# Fitting a minibinder to an RGS domain

The surface this binder covers has two neighbouring parts: a glutamate-rich stretch with a phenylalanine in a short loop between helices, and a second loop carrying a proline, a lysine and another glutamate. It belongs to an RGS domain-containing protein from ray-finned fishes (Actinopterygii). The binder, 72 residues long, meets it mainly with two helices.

Target sequence: MESENSLEVPERSGRPTPHEAQEWGRSLEALLSHHNGIQAFRSFLRSEFSEENIEFWVACQDYRATKSAAKVVPKARKIYSEYISIQAPKEINLDSQTREAITHSLAHPTMCCFNAAQRRVYSLMEKDSYPRFLKSQMYQDLIGSGQR

Starting binder: SVRERAARRIRDLFRRVLGEAERGELGPLSDFEIGHLRWKARKLESLLAQPPGPRYRAVLDAMRRYLRRYDR

The two are predicted to dock like this:
């Protein structure tokens, strides 16, 4: 690696230890509590054609962490246009009731307006994608199954 | 446009799935994956209802043909 040309931040996010990866096996919450876990799981969801699910979840975490009142409305509208609208490029699969509730809240978005959708996506990942991630070759390689 | 971005993203997804299948790199799809891809096919169809829809028809038809293997 040409060290002077590398940006430290992108490289720092790249490689979990086997111990860190093993901790992710305890729960989806543990997996999603760390940047490295989120990145590994996103790679797995991409292999299952559903990476928008984790991307939406992360966007909702960022939205709830927003401290500037001036940024709340723009962030809410960006999440809506990217993930919620029936014409969204990264549309997540929501029931009409949940989508309608979010649509109505856009005039005056609250910090909790995406919580129901976020919980639905989390539940889907926990019941379906997460168990398959733990069985995947990707995860088995990360926990060091093999010669060590 | 938002509509065009959405159509292109679904097309790229279907090209990836079908390409993996053609190369023998795609294993059996899970119920989740089947449902997700069927939902995306319905969304692409709805996007094709307006001009300039024809450019995405071929990939949609190919994806639907592949998914018929799971119709039972």
């Amino acid at each position: 690696m040409e060290s002077e040309n590398s940006l430290e931040v992108p490289e720092r996010s790249g490689r979990p230890t086997p111990h860190e990866a093993q901790e992710w096996g305890r729960s989806l919450e543990a997996l999603l509590s760390h940047h490295n876990g989120i990145q590994a799981f996103r790679s797995f969801l991409r292999s299952e054609f559903s990476e928008e699910n984790i991307e939406f979840w992360v966007a909702c975490q960022d939205y709830r962490a927003t401290k500037s009142a001036a940024k709340v409305v723009p962030k809410a509208r960006k999440i809506y246009s990217e993930y919620i609208s029936i014409q969204a490029p990264k549309e997540i699969n929501l029931d009409s009731q949940t989508r309608e509730a979010i649509t109505h809240s856009l005039a005056h978005p609250t910090m909790c307006c995406f919580n129901a959708a976020q919980r639905r996506v989390y539940s889907l990942m926990e019941k379906d994608s997460y168990p398959r991630f733990l069985k995947s070759q990707m995860y088995q390689d990360l926990i060091g199954s093999g010669q060590r | 446009s938002v509509r065009e971005r959405a159509a292109r993203r679904i097309r790229d997804l279907f090209r990836r799935v079908l390409g993996e299948a053609e190369r023998g790199e795609l294993g059996p799809l899970s119920d989740f994956e089947i449902g997700h891809l069927r939902w995306k096919a319905r969304k692409l169809e709805s996007l094709l209802a307006q001009p300039p829809g024809p450019r995405y028809r071929a990939v949609l038809d190919a994806m639907r043909r592949y998914l018929r293997r799971y119709d039972r």

Nothing here is measured in a lab: every structure and every outcome is a computed prediction. Each candidate makes one or two swaps in the binder and is compared with the best design so far, on which it is built. Swaps carry forward only where stated.

## 1. W39N

Would W39N help or hurt the predicted interaction with the target?

It hurts. On the binder's second helix, W39 lies against the target's E91, I92 and N93. With asparagine, the binder has no reliable placement. A small amide probably cannot cover the surface that the broad indole ring does.

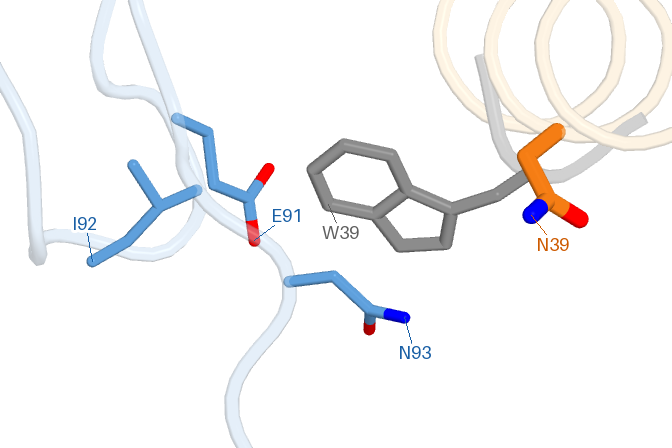
W39N, with the old side chain in gray, the new one in orange and the target's E91, I92 and N93 in blue. In every panel, a dashed line is a polar contact in that particular model; the text goes by what most predictions agree on, which may be fewer bonds.

## 2. H36F

Is H36F bad news for predicted binding?

Yes, it is. H36, on the second helix, rests against the target's F49 and S50 and hydrogen bonds to E52 and the F49 backbone. Phenylalanine keeps a ring but can make neither bond, which may explain why the modelled complex becomes uncertain.

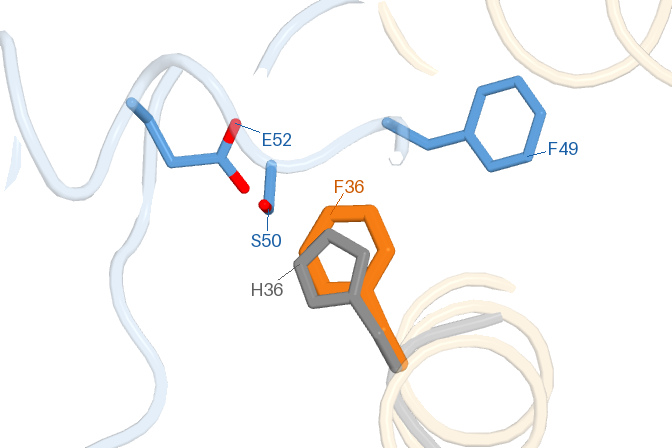
H36F laid onto the earlier pose, beside the target's F49, S50 and E52.

## 3. R3F/R9E

Does R3F/R9E retain less predicted affinity than the best design so far?

Yes, it retains less. On the first helix, R3 touches the target's Q87, while R9 forms a salt bridge with the target's E51 despite lying near its positive K90. The candidate finds no dependable position. A glutamate facing E51 could be repelled, but either swap might be responsible.

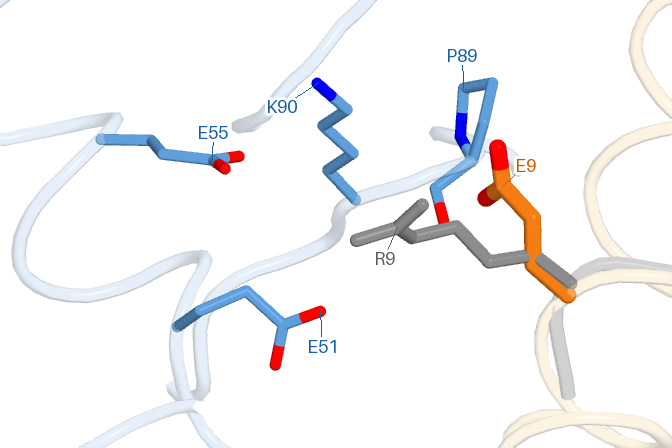
R9E laid onto the earlier pose, near the target's E51, E55, P89 and K90.

## 4. E33S

If we swap in E33S, is the binder expected to hold the target any differently?

Yes, it holds on far better. E33, on the second helix, presses its negative charge against the target's E48. Serine is neutral and hydrogen bonds to the E48 backbone instead. Trading repulsion for a hydrogen bond plausibly outweighs the packing lost between binder K43 and target E91. E33S carries forward.

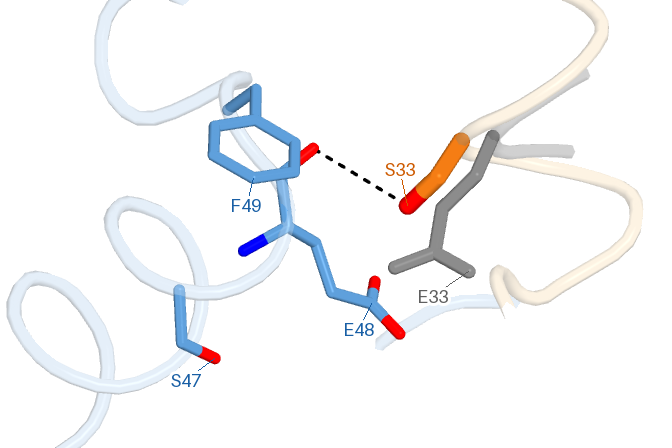
E33S beside the target's S47, E48 and F49.

## 5. F32L

Would F32L help or hurt the modelled interaction?

It hurts. F32, on the second helix, sits against the target's S50, L124, D128 and R132. Leucine only grazes this area, suggesting that a hydrophobic side chain also needs the ring's reach here. Binder R9 also loses its salt bridge to target E51.

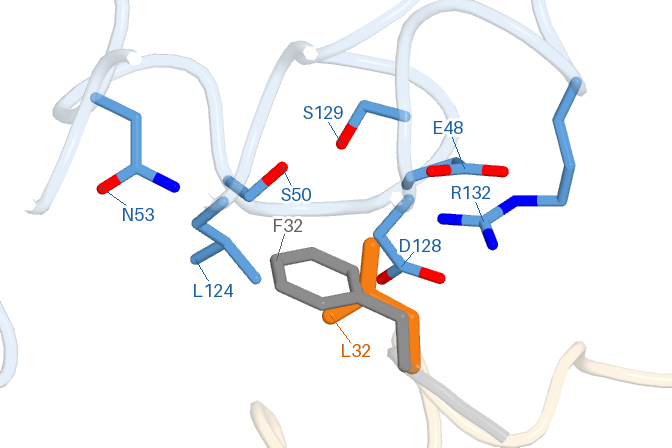
F32L among the target's E48, S50, L124, D128 and R132.

## 6. R16Y

Is R16Y bad news for the computed binding?

Yes, it is bad news. R16, on the first helix, lies close to the target's like-charged R46, yet hydrogen bonds to its backbone and leans on both R46 and F49. Tyrosine merely brushes F49. Those contacts appear to be worth more at this stage than relief from the repulsion.

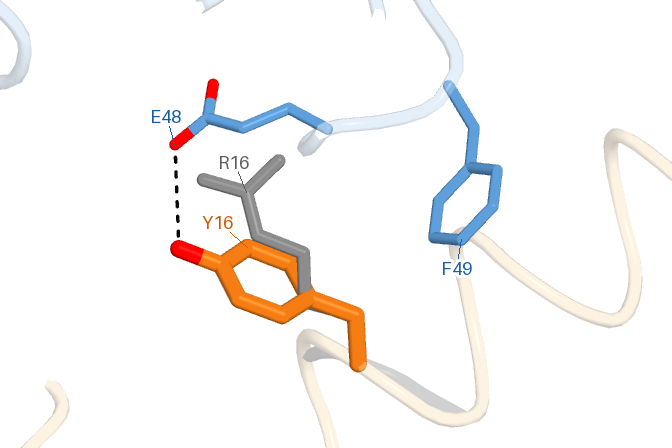
R16Y near the target's E48 and F49, with the old binder laid onto the new pose.

## 7. R5W

Does R5W retain less predicted affinity than the best design so far?

Yes, far less. R5, early in the first helix, now forms a salt bridge with the target's E82 and touches its P89. With tryptophan, no trustworthy arrangement emerges. The missing charge, the added bulk or both could be the cause.

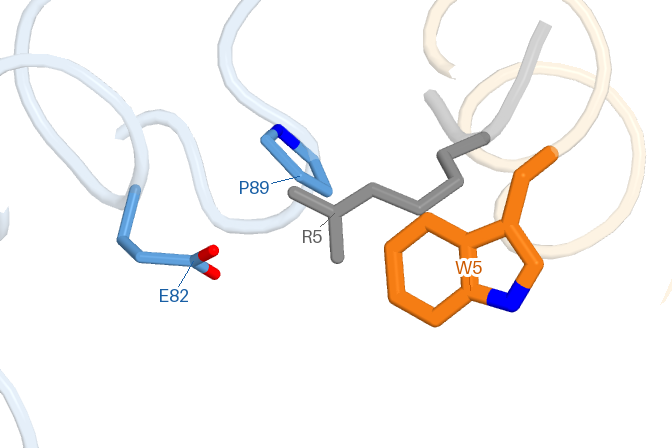
R5W laid onto the earlier pose, beside the target's E82 and P89.

## 8. K43Y

If we swap in K43Y, does the binder's predicted hold change?

Yes, it weakens greatly. From the second helix, K43 makes a salt bridge with the target's E91 and a hydrogen bond to its I86 backbone. Tyrosine leaves the docking uncertain, probably because a stiff, neutral ring cannot serve both partners as a flexible, charged lysine can.

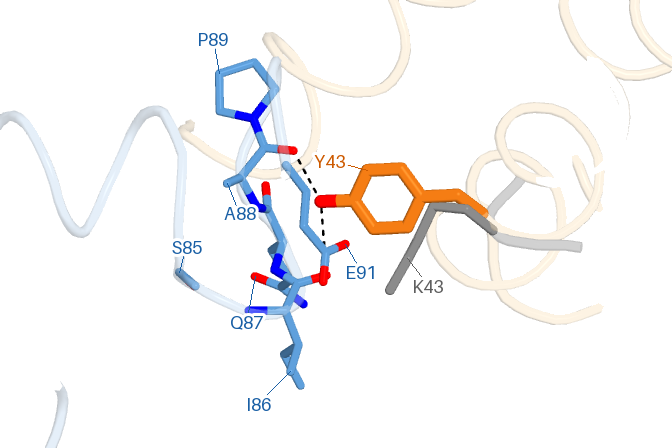
K43Y beside the target's I86, Q87, A88, P89 and E91.

## 9. L26F

Would L26F help or hurt predicted binding?

Neither, really. L26 sits in a binder loop and touches the target's F49, and phenylalanine does the same. Either hydrophobic side chain seems adequate, and leucine stays.

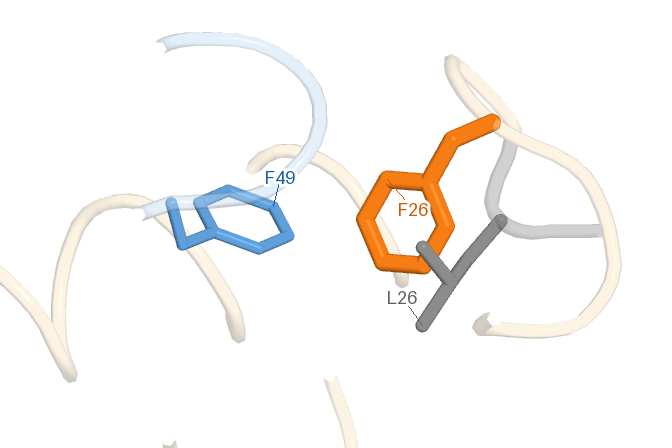
L26F next to the target's F49.

## 10. A6Q/R9W

Is A6Q/R9W bad news for the modelled interaction?

No, neither good nor bad. On the first helix, A6 only skims the target's Q87, A88 and P89. Glutamine settles against them and hydrogen bonds to the target's E91 and the backbones of I86 and A88.

Binder W9 keeps arginine's packing against the target's P89 and K90 but gives up the E51 salt bridge and a bond to the P89 backbone. Meanwhile binder R16 pairs with target E51, and binder E20 meets target F49. Gains and losses may cancel, and neither swap is kept.

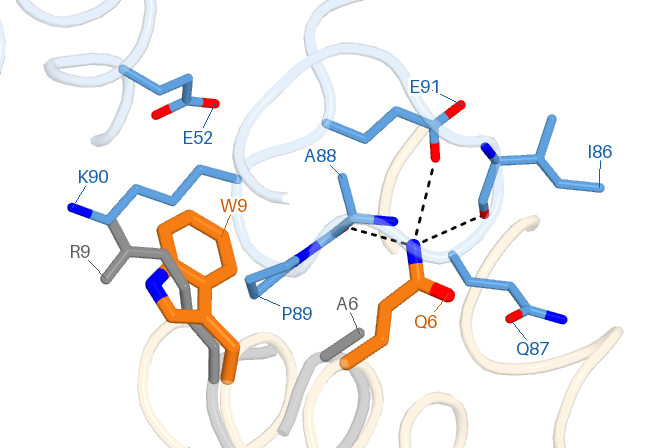
A6Q/R9W along the target's I86, Q87, A88, P89, K90 and E91.

## 11. L13E

Does L13E retain less computed affinity than the best design so far?

Yes, much less. L13, on the first helix, makes a hydrophobic contact with the target's F49. With glutamate, the binder cannot be placed with confidence. A carboxylate is probably a poor partner for that ring, and the target's nearby E51 may add repulsion.

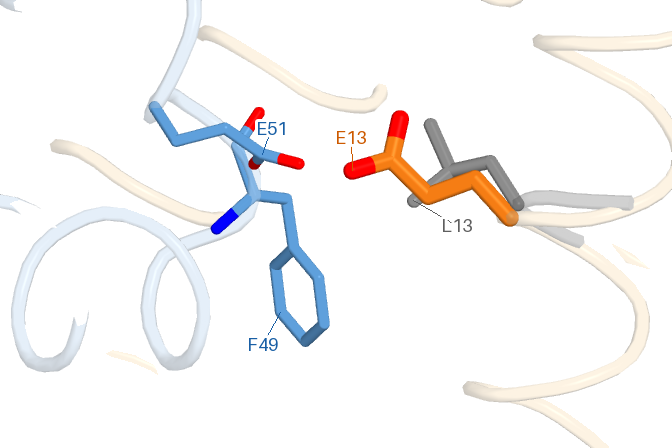
L13E beside the target's F49 and E51.

## 12. R16H

With R16H swapped in, is the binder expected to hold on any differently?

Yes, its hold weakens. Arginine reaches the target's R46 and F49, whereas the shorter histidine makes no lasting contact. New packing of binder S33 against target F49, and binder K43 against target E91, does not compensate. As with tyrosine, losing arginine's reach and backbone bond is a plausible cause.

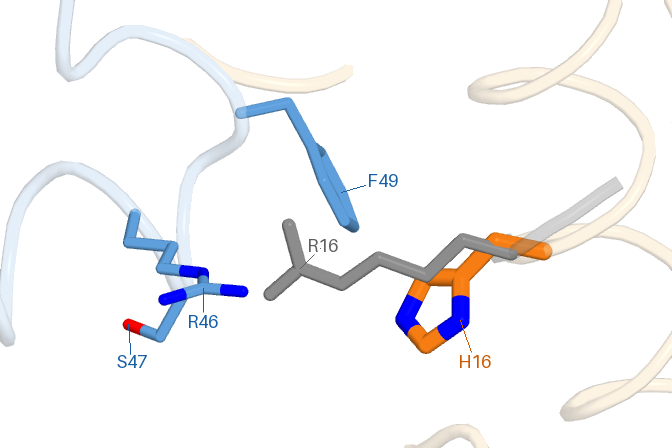
R16H near the target's R46, S47 and F49.

## 13. A6N/L37M

Would A6N/L37M help or hurt the predicted interaction?

It hurts badly. Binder A6 lightly touches the target's Q87, A88 and P89, while L37, on the second helix, rests against the target's F49. The resulting complex is too uncertain to show new contacts. Asparagine may fit the loop poorly, or methionine may disturb the packing around F49, but the effects cannot be separated.

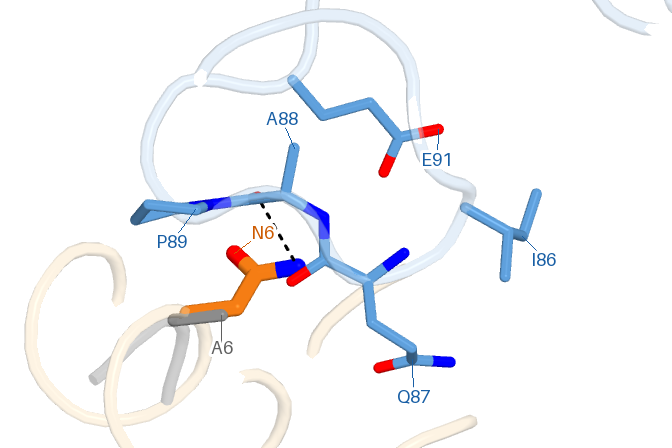
A6N beside the target's I86, Q87, A88, P89 and E91.

## 14. R9Y

Is R9Y bad news for predicted binding?

No, it is good news. Tyrosine keeps the packing against the target's P89 and K90 while giving up the E51 salt bridge and the P89 backbone bond. Binder R16 pairs with E51 instead, and removing a positive charge beside K90 may help. Tryptophan makes similar contacts without a gain, though its larger size and the accompanying A6Q blur that comparison. R9Y joins E33S.

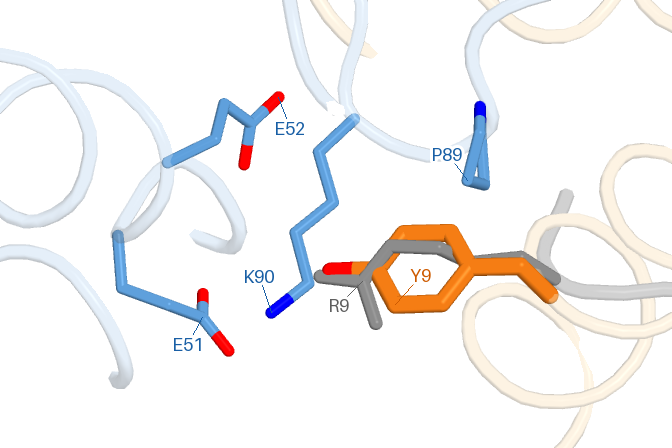
R9Y among the target's E51, E52, P89 and K90.

## 15. K40F/Q50E

Does K40F/Q50E retain less predicted affinity than the best design so far?

Yes, far less. Both positions lie on the second helix, where K40 forms a salt bridge with the target's E52 and Q50 has no consistent partner. The candidate yields no convincing complex. Losing the salt bridge is the natural suspect, although the added negative charge of Q50E could contribute.

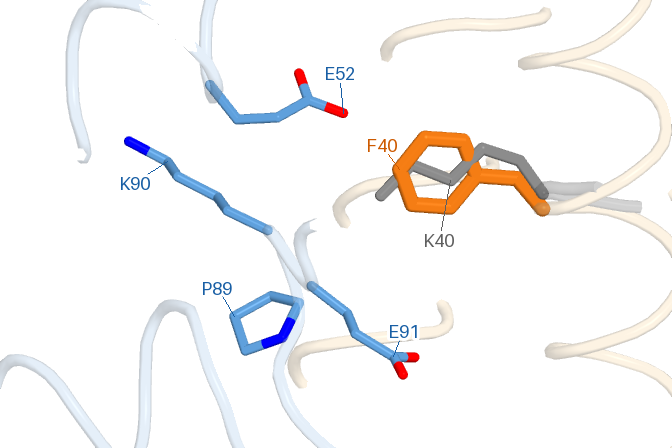
K40F laid onto the earlier pose, near the target's E52, P89, K90 and E91.

## 16. W39K

If we swap in W39K, does the modelled hold change?

Yes, it drops sharply. Binder W39 covers the target's E91, I92 and N93, and with lysine the placement becomes unreliable, even though it could in principle pair with E91. Together with W39N, this suggests that the site favors a broad ring over a polar or charged group.

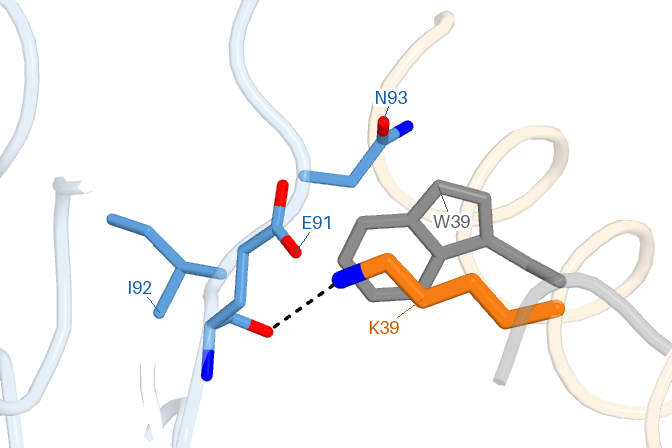
W39K beside the target's E91, I92 and N93.

## 17. S33Q/H36R

Would S33Q/H36R help or hurt the computed interaction?

It helps. Binder Q33 exchanges serine's bond to the target's E48 backbone for one to the S47 backbone, and lies against E48 and F49. Binder R36 keeps histidine's contacts with the target's S50 and F49 backbone, while turning the E52 hydrogen bond into a salt bridge.

Elsewhere, binder K40 gains contact with target F49, while binder R16 loses its R46 backbone bond, F49 packing and E51 salt bridge, so these seem dispensable in this setting. Both swaps look suited to an acidic surface, but neither can take the credit alone. Both carry forward.

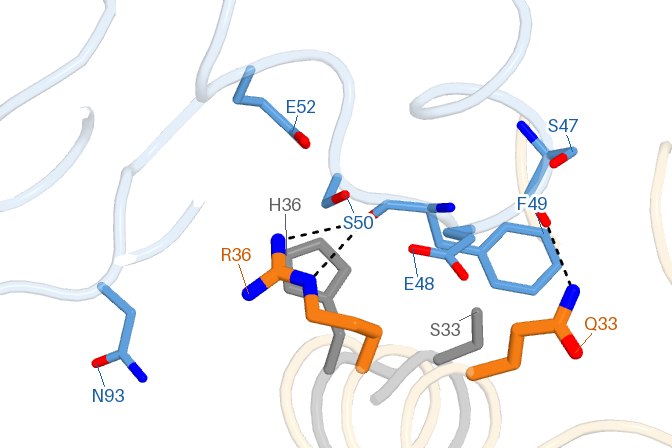
S33Q/H36R along the target's S47, E48, F49, S50 and E52.

## 18. P51G

Is P51G bad news for expected binding?

No, it is good news. This position lies in a binder loop, and neither proline nor glycine keeps contact with the target, so the contacts do not explain the gain. Added loop flexibility is only a guess. P51G is kept.

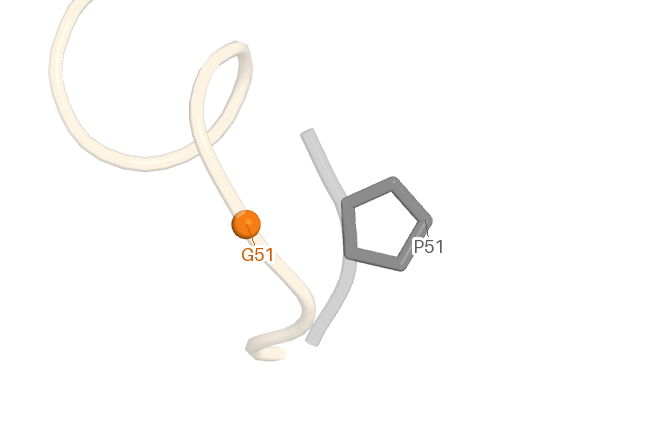
P51G, with no target residue close enough to draw.

## 19. L13Q

Does L13Q retain less predicted affinity than the best design so far?

Yes, far less. Binder L13 still lies against the target's F49, and glutamine leaves the binder without a credible position. Since glutamine is neutral, charge alone is unlikely to explain the earlier L13E result. Both swaps point to a need for a nonpolar side chain here.

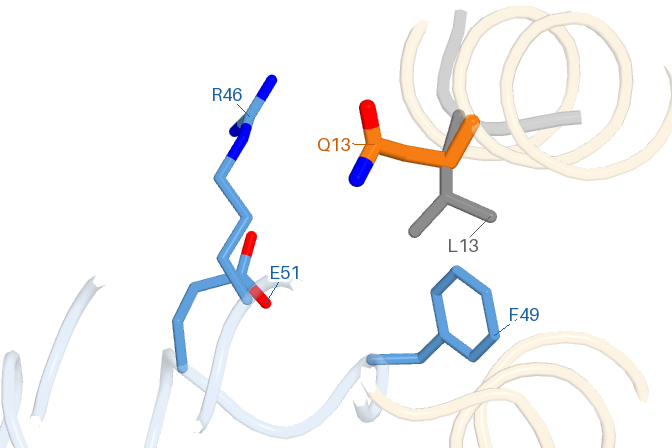
L13Q laid onto the earlier pose, near the target's R46, F49 and E51.

## What this target wants from a binder

The best design overall is candidate 18, which carries R9Y/E33Q/H36R/P51G relative to the start. It is predicted to bind far better than the starting design, and its interface is modelled with confidence.

Final binder: SVRERAARYIRDLFRRVLGEAERGELGPLSDFQIGRLRWKARKLESLLAQGPGPRYRAVLDAMRRYLRRYDR

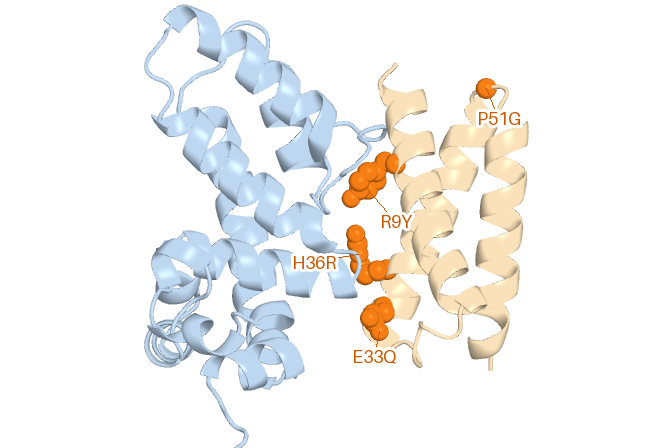
The whole final complex, with the target in pale blue, the binder in pale orange and the side chains that differ from the start as orange spheres.

The predictions favor a nonpolar surround for the target's F49, supplied by binder L13, V17 and L37. They also favor aromatic rings at three binder positions: F32 against the target's E48, S50 and R132, W39 against its E91, and Y9 against its P89 and K90. In the final model, Y9 also hydrogen bonds to target E51.

Positive side chains are favored where they can pair with the target's glutamates: binder R5 with E82, R36 and K40 with E52, and K43 with E91. Binder position 33, beside target E48, does well with a neutral polar residue that bonds to the target's backbone. The support for Q33, R36 and K40 comes from paired swaps, while V17 is never varied and L37 never alone. In the binder's loops, position 26 accepts leucine or phenylalanine, and position 51 prefers glycine to proline for reasons that remain unclear.

The predictions argue against an acid at binder position 33, polar replacements for L13 or W39, shrinking F32 to leucine, and putting neutral rings in place of R5, R16 or K43. At position 36, they disfavor a side chain that cannot hydrogen bond.